# A minibinder against a HigA family antidote protein

Our starting design was a helical minibinder of 65 residues, lying with its first two helices against a bacterial addiction module antidote protein of the HigA family.

Target sequence: MLKRGMRPAHPGALIKETIDGLKEETGHTYTQAEIAKGLGVTRKTLSNILNEHQGISSEMCVRLSEAFGTSAEFWLNVQRNYDLWHAERNVERKNIRQFWPLEVNSLQPI

Starting design: MAFARRVVNYHLPLFKEAVKKSKSEEEVKEYYEDFLENLKDLVGMFKGNPEKQKELIDFIIEKLQ

Co-folded model of the target and the binder:
Amino acid sequence: MLKRGMRPAHPGALIKETIDGLKEETGHTYTQAEIAKGLGVTRKTLSNILNEHQGISSEMCVRLSEAFGTSAEFWLNVQRNYDLWHAERNVERKNIRQFWPLEVNSLQPI
Amino acid sequence: MAFARRVVNYHLPLFKEAVKKSKSEEEVKEYYEDFLENLKDLVGMFKGNPEKQKELIDFIIEKLQ
């Protein structure tokens, strides 16, 4: 029933904000190569994520959580929200068989 | 807390832009709900530290004004 929503952030955008925050908090500017090495991934993988060409895996969520002091679930949910938003907009429902039709909740306000 | 504030500041201008371009009160309500949903997990990370969680919530509320 949700027809439209604000596009969630790509994980790469929030990782970029995190790296910028490291610079502000520590006074030290980390290169992408240093961040990638610290995360245990290739520079190309990090670059693809930062440029929003690639999402993050569950393994990457754990790496990010350890490196940046967050929960792994935070990163996982960021990726999930992004992927679901795109899937909702790209998947045509008209040719999908409804084996168990959803009830319309007509009591919710609009 | 520095990380959390940066995440809020990332989403805030996108939310404000979406509201500005909105064509109905229904879209504004949806954008508001989506904005809060985007920050729910961030706020939830501070569940074990109510003082910091309140600080973050207060920051978000201040920024929405």

Every structure and binding outcome here was computed, and nothing was measured.

On binder helix 1, F3 and Y10 covered a largely hydrophobic surface including target L14, F74 and W75, while binder R6 paired with target E17, D20 and E24. Binder helix 2 ran from the target's N-terminal loop, around M6, across to target F74. Each mutant of the binder was made from the best design so far.

## Helix 2 and its surroundings

We begin with Y to I at position 10, E to H at 26 and Y to S at 31. Predicted binding was worse than that of the starting design. Binder Y10 had covered target A9, A13, L14 and E17, and binder Y31 target G5 and M6, while position 26 had no regular partner. The mutant could not be placed reliably, so lost aromatic packing is only a possible explanation.

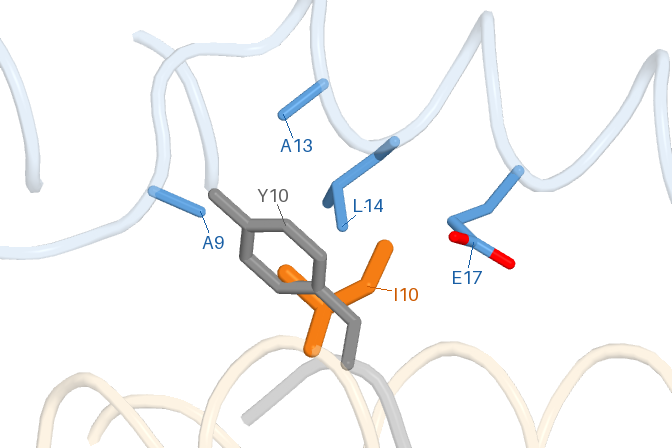
Y to I at binder position 10, with the old side chain gray, the new one orange, and target A9, A13, L14 and E17 blue. Throughout, dashed lines are the polar contacts of just the one model drawn; the text follows the consensus of the predictions, so the two can differ.

Next, E to V at position 26, Y to L at 31 and D to T at 41 produced weaker predicted binding. Binder D41 had hydrogen-bonded to target N77, and Y31 was again removed from the binder. With the complex uncertain, we cannot assign blame. The starting design stayed.

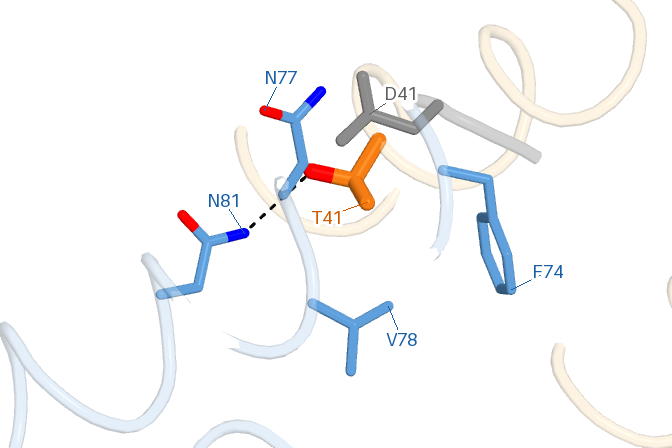
D to T at binder position 41, with target F74, N77, V78 and N81.

N to D at position 38, in helix 2, favored binding in the prediction. The asparagine had only grazed target M6 and P8, whereas the aspartate formed a salt bridge with target R4. Binder E37 also paired with target R80, although binder R6 lost its bridge to target D20. Negative charge apparently suited this basic neighborhood, and the mutant became the best design so far.

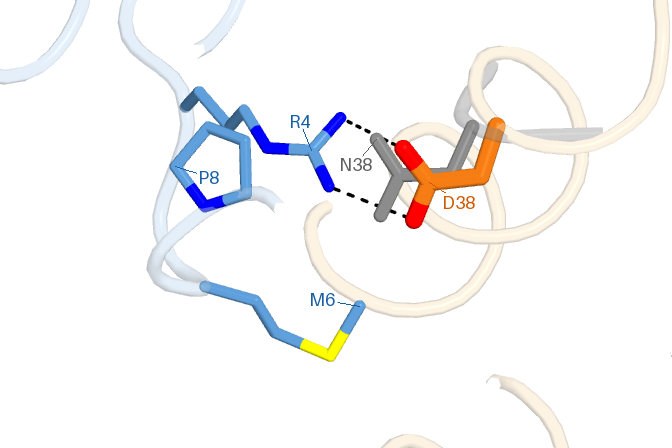
N to D at binder position 38, with target R4, M6 and P8.

With D to R at position 38, the design ended up a far weaker predicted binder. No reliable arrangement emerged, but reversing the charge would remove the partner of target R4 and probably repel it. The binder kept D38.

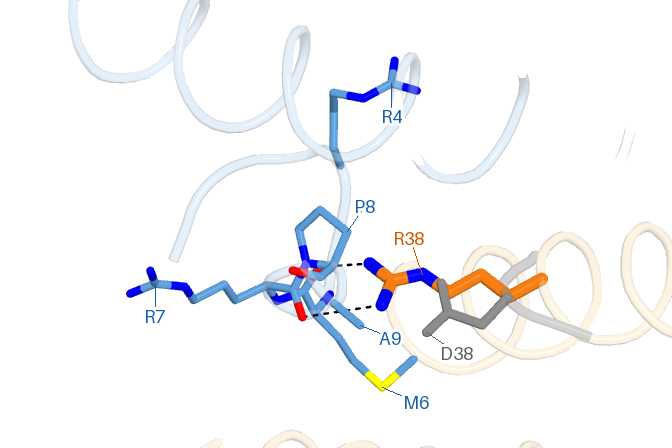
D to R at binder position 38, with target R4, M6, R7, P8 and A9.

After E to Q at position 37, computed binding was worse than that of the best design so far. Glutamine has roughly glutamate's shape but no charge, so losing the salt bridge to target R80 is a plausible cause, though the mutant's placement was uncertain.

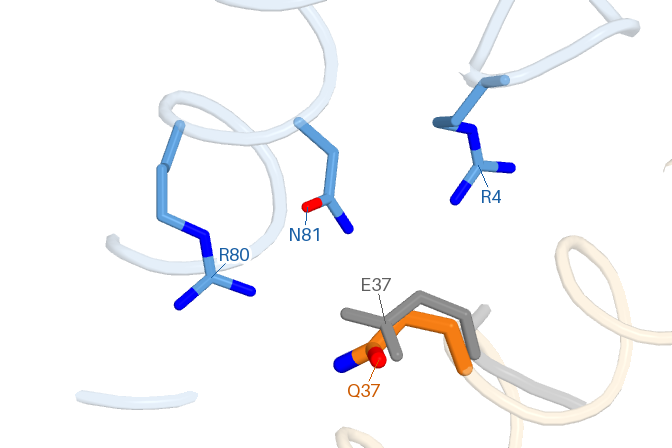
E to Q at binder position 37, with target R4, R80 and N81.

## Helix 1 and the adjoining loop

What S to A at position 22 produced was essentially unaltered predicted binding. Neither residue in this binder loop kept contact with the target. Binder F15 regained an earlier contact with target M6, to no evident benefit, and the serine stayed.

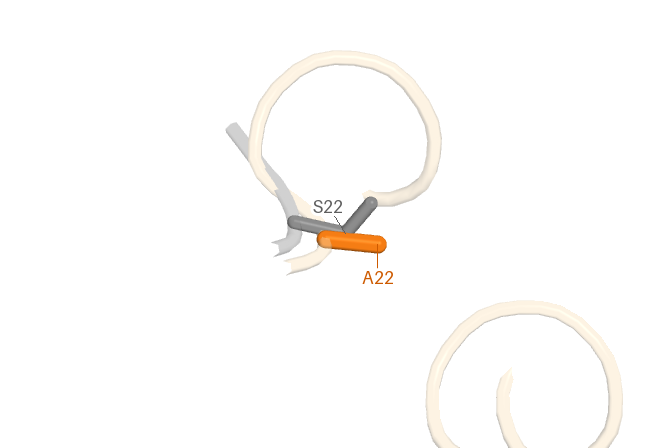
S to A at binder position 22, with no target residue close enough to draw.

H to F at position 11 had a roughly neutral influence on modelled binding. The phenylalanine settled against target A9 and L14, which the histidine had merely brushed. However, binder F3 and V7 both lost contact with target F74, so gains and losses may have cancelled. The mutation was not kept.

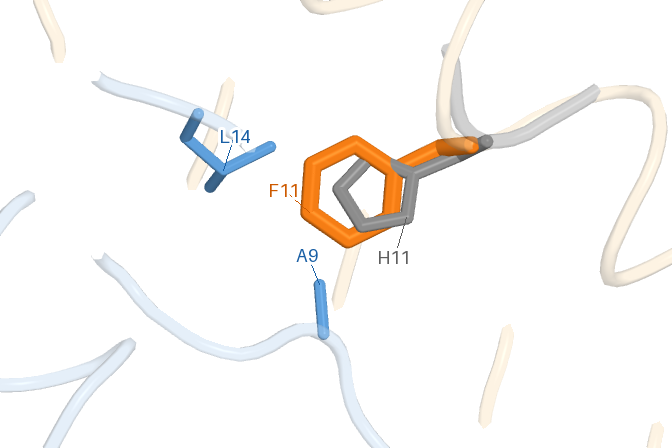
H to F at binder position 11, with target A9 and L14.

With A to P at position 4, V to M at 7 and A to S at 18, we got a far stronger predicted binder. Binder V7 had touched target F74, while the longer methionine reached target L14 and W75 as well. Position 4 still had no regular partner, and position 18 stayed against target M6. Binder A2 gained a backbone hydrogen bond to target E25, while binder F3 gave up target F74 and W75. Methionine may have filled the hydrophobic patch better, but no mutant isolated it. All three mutations were carried forward.

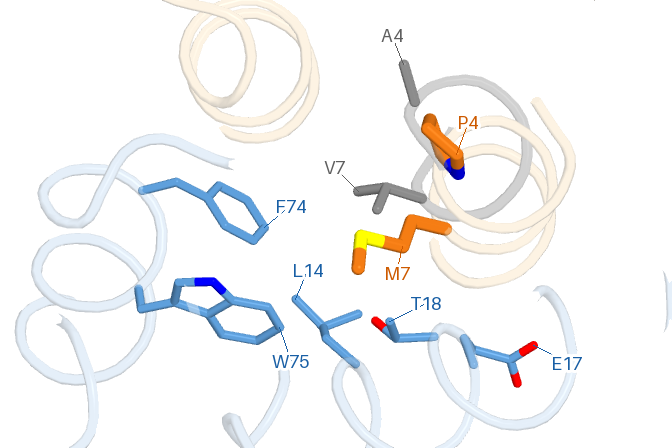
V to M at binder position 7 and A to P at 4, with target L14, E17, T18, F74 and W75.

After F to Q at position 3, F to Y at 15 and F to L at 35, predicted binding was far worse than that of the best design so far. Binder Q3 hydrogen-bonded to target T18 but lost target T70. Binder Y15 added a hydrogen bond to target R4, and position 35 lost its faint contact with target M6. Perhaps the new polar bonds could not repay the loss of hydrophobic bulk.

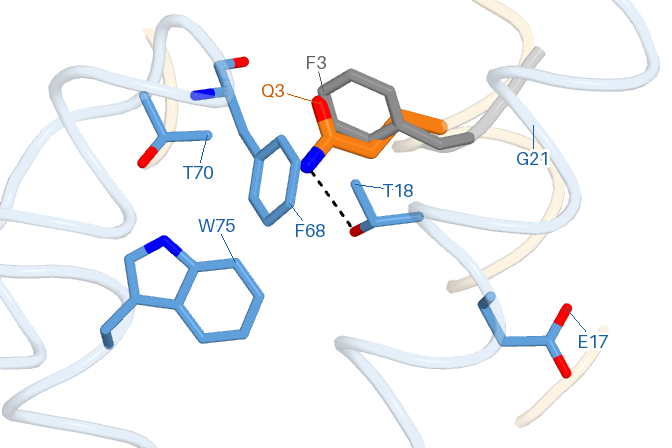
F to Q at binder position 3, with target E17, T18, G21, F68, T70 and W75.

K to A at position 20 left predicted binding about the same. Neither side chain engaged the target from this part of helix 1, and the lysine stayed.

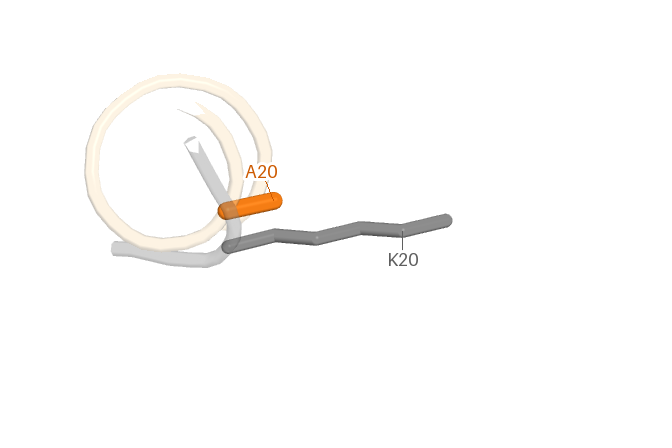
K to A at binder position 20, with no target residue near enough to show.

## The hydrophobic surface around target F74 and L14

L to V at position 42, in helix 2, disfavored binding in the model. The leucine had rested against target F74, which the valine scarcely reached. Both are hydrophobic, so length probably mattered, and valine is also less comfortable in a helix.

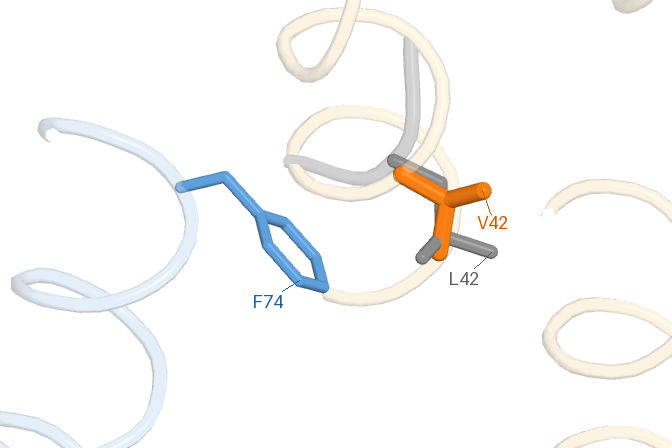
L to V at binder position 42, with target F74.

With Y to H at position 10, L to I at 12 and K to E at 21, the mutant was predicted to bind much like the best design so far. Binder H10 gave up target A9 and A13 but stayed against target L14 and E17, hydrogen-bonding to the latter. The other two helix 1 positions had no lasting target contacts. A smaller ring seemed tolerable, but none of these mutations was kept.

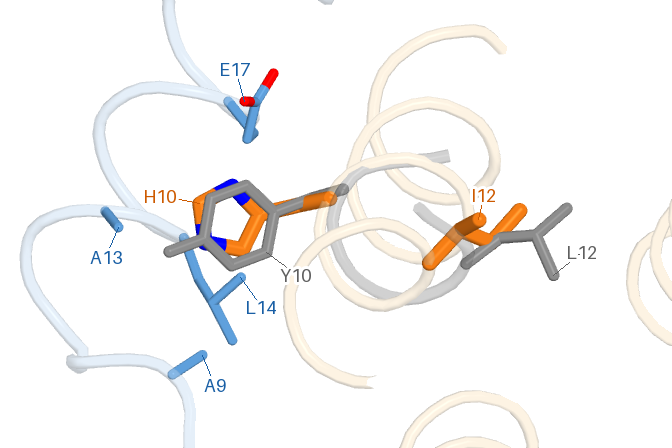
Y to H at binder position 10 and L to I at 12, with target A9, A13, L14 and E17.

Computed binding after M to Y at position 45 was far worse than before. The methionine, on helix 2, had lain against target T70 and F74, sharing a backbone hydrogen bond with target S71. The tyrosine also reached target T18 and W75, but that bond disappeared, and binder A2 lost its contacts. The bulky ring may have pushed the start of helix 1 out of place.

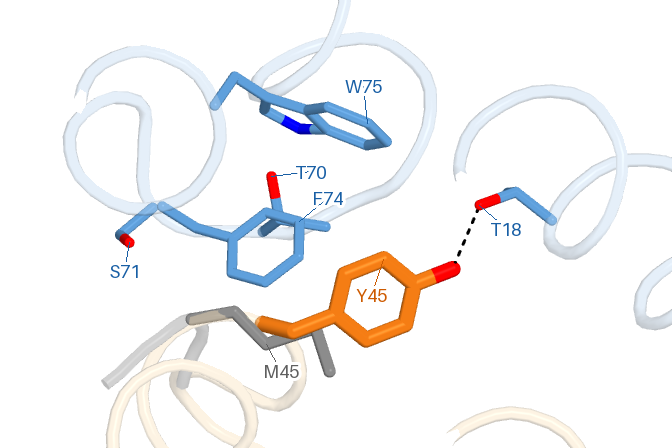
M to Y at binder position 45, with target T18, T70, S71, F74 and W75.

## The target's loops and the binder's periphery

D to H at position 34, in helix 2, produced far weaker predicted binding. The aspartate had hydrogen-bonded to the backbone of target G5 and M6, and through its own backbone to target R4. The histidine only skimmed that arginine. Binder D38 lost its salt bridge too, and binder F15 and S18 lost target M6, suggesting that the aspartate had held the whole loop in position.

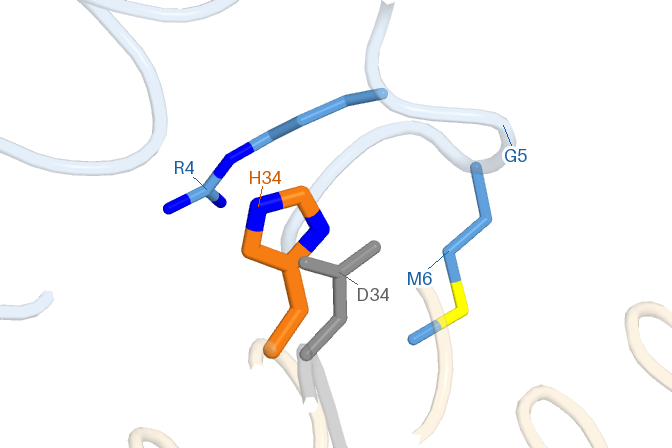
D to H at binder position 34, with target R4, G5 and M6.

Together, K to E at position 29, K to A at 40 and D to E at 58 were about neutral for predicted binding. These sites on helices 2 and 3 had no persistent target contact before or after, and the best design so far stood.

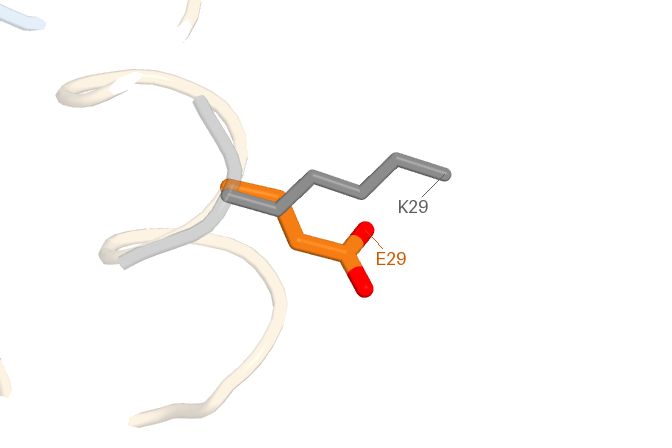
K to E at binder position 29, with no target residue close enough to appear.

With A to R at position 2, M to L at 45 and K to L at 47, the design ended up a far weaker binder in the prediction. Binder R2 formed a salt bridge with target E25, but alanine's backbone hydrogen bond was gone. Binder L45 missed target F74, and loop position 47 lost its light touch on target S71 and E73. Binder M7 also left target F74 and W75. Poorer coverage of that aromatic patch may explain the result, though no single mutation can be blamed.

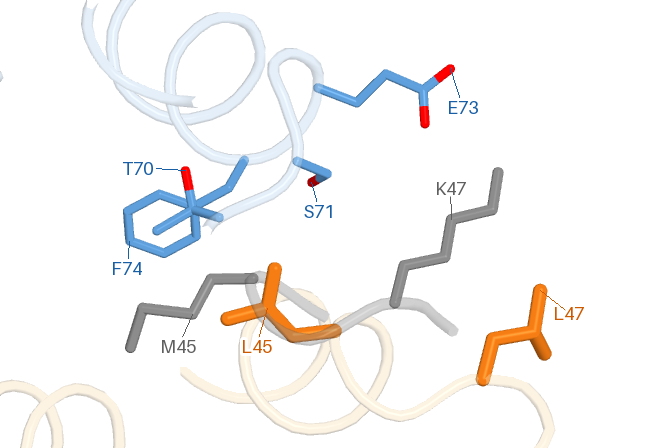
M to L at binder position 45 and K to L at 47, with target T70, S71, E73 and F74.

## The interface as a whole

The best design overall combined N to D at position 38 with A to P at 4, V to M at 7 and A to S at 18. Its interface was modelled with confidence, and it was predicted to bind far better than the start.

Final design: MAFPRRMVNYHLPLFKESVKKSKSEEEVKEYYEDFLEDLKDLVGMFKGNPEKQKELIDFIIEKLQ

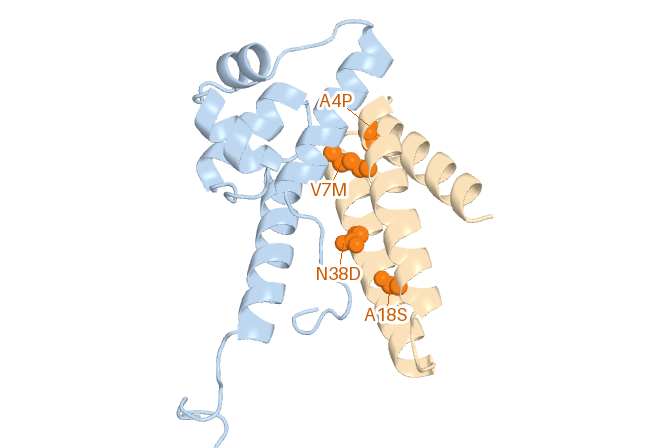
The final complex, with the target pale blue, the binder pale orange and the side chains that differ from the start as orange spheres.

So what did this target want? At its N-terminal loop, the predictions favored aspartates at binder positions 34 and 38, the first for the loop's backbone and the second for target R4. They also preferred glutamate to glutamine at 37, although its salt bridge was not a steady feature of the final complex.

Around target L14, F74 and W75, they favored hydrophobic side chains with enough reach: binder L42, M45 and probably M7. Alongside these, binder F3 lay against target T18 and T70, binder R6 met the target's acidic helix, and position 10 seemed to accept tyrosine or histidine.

The substitutions to avoid, on these predictions, were histidine at 34, arginine at 38, a short valine at 42 and a bulky tyrosine at 45. Mutations confined to positions without target contacts made little difference.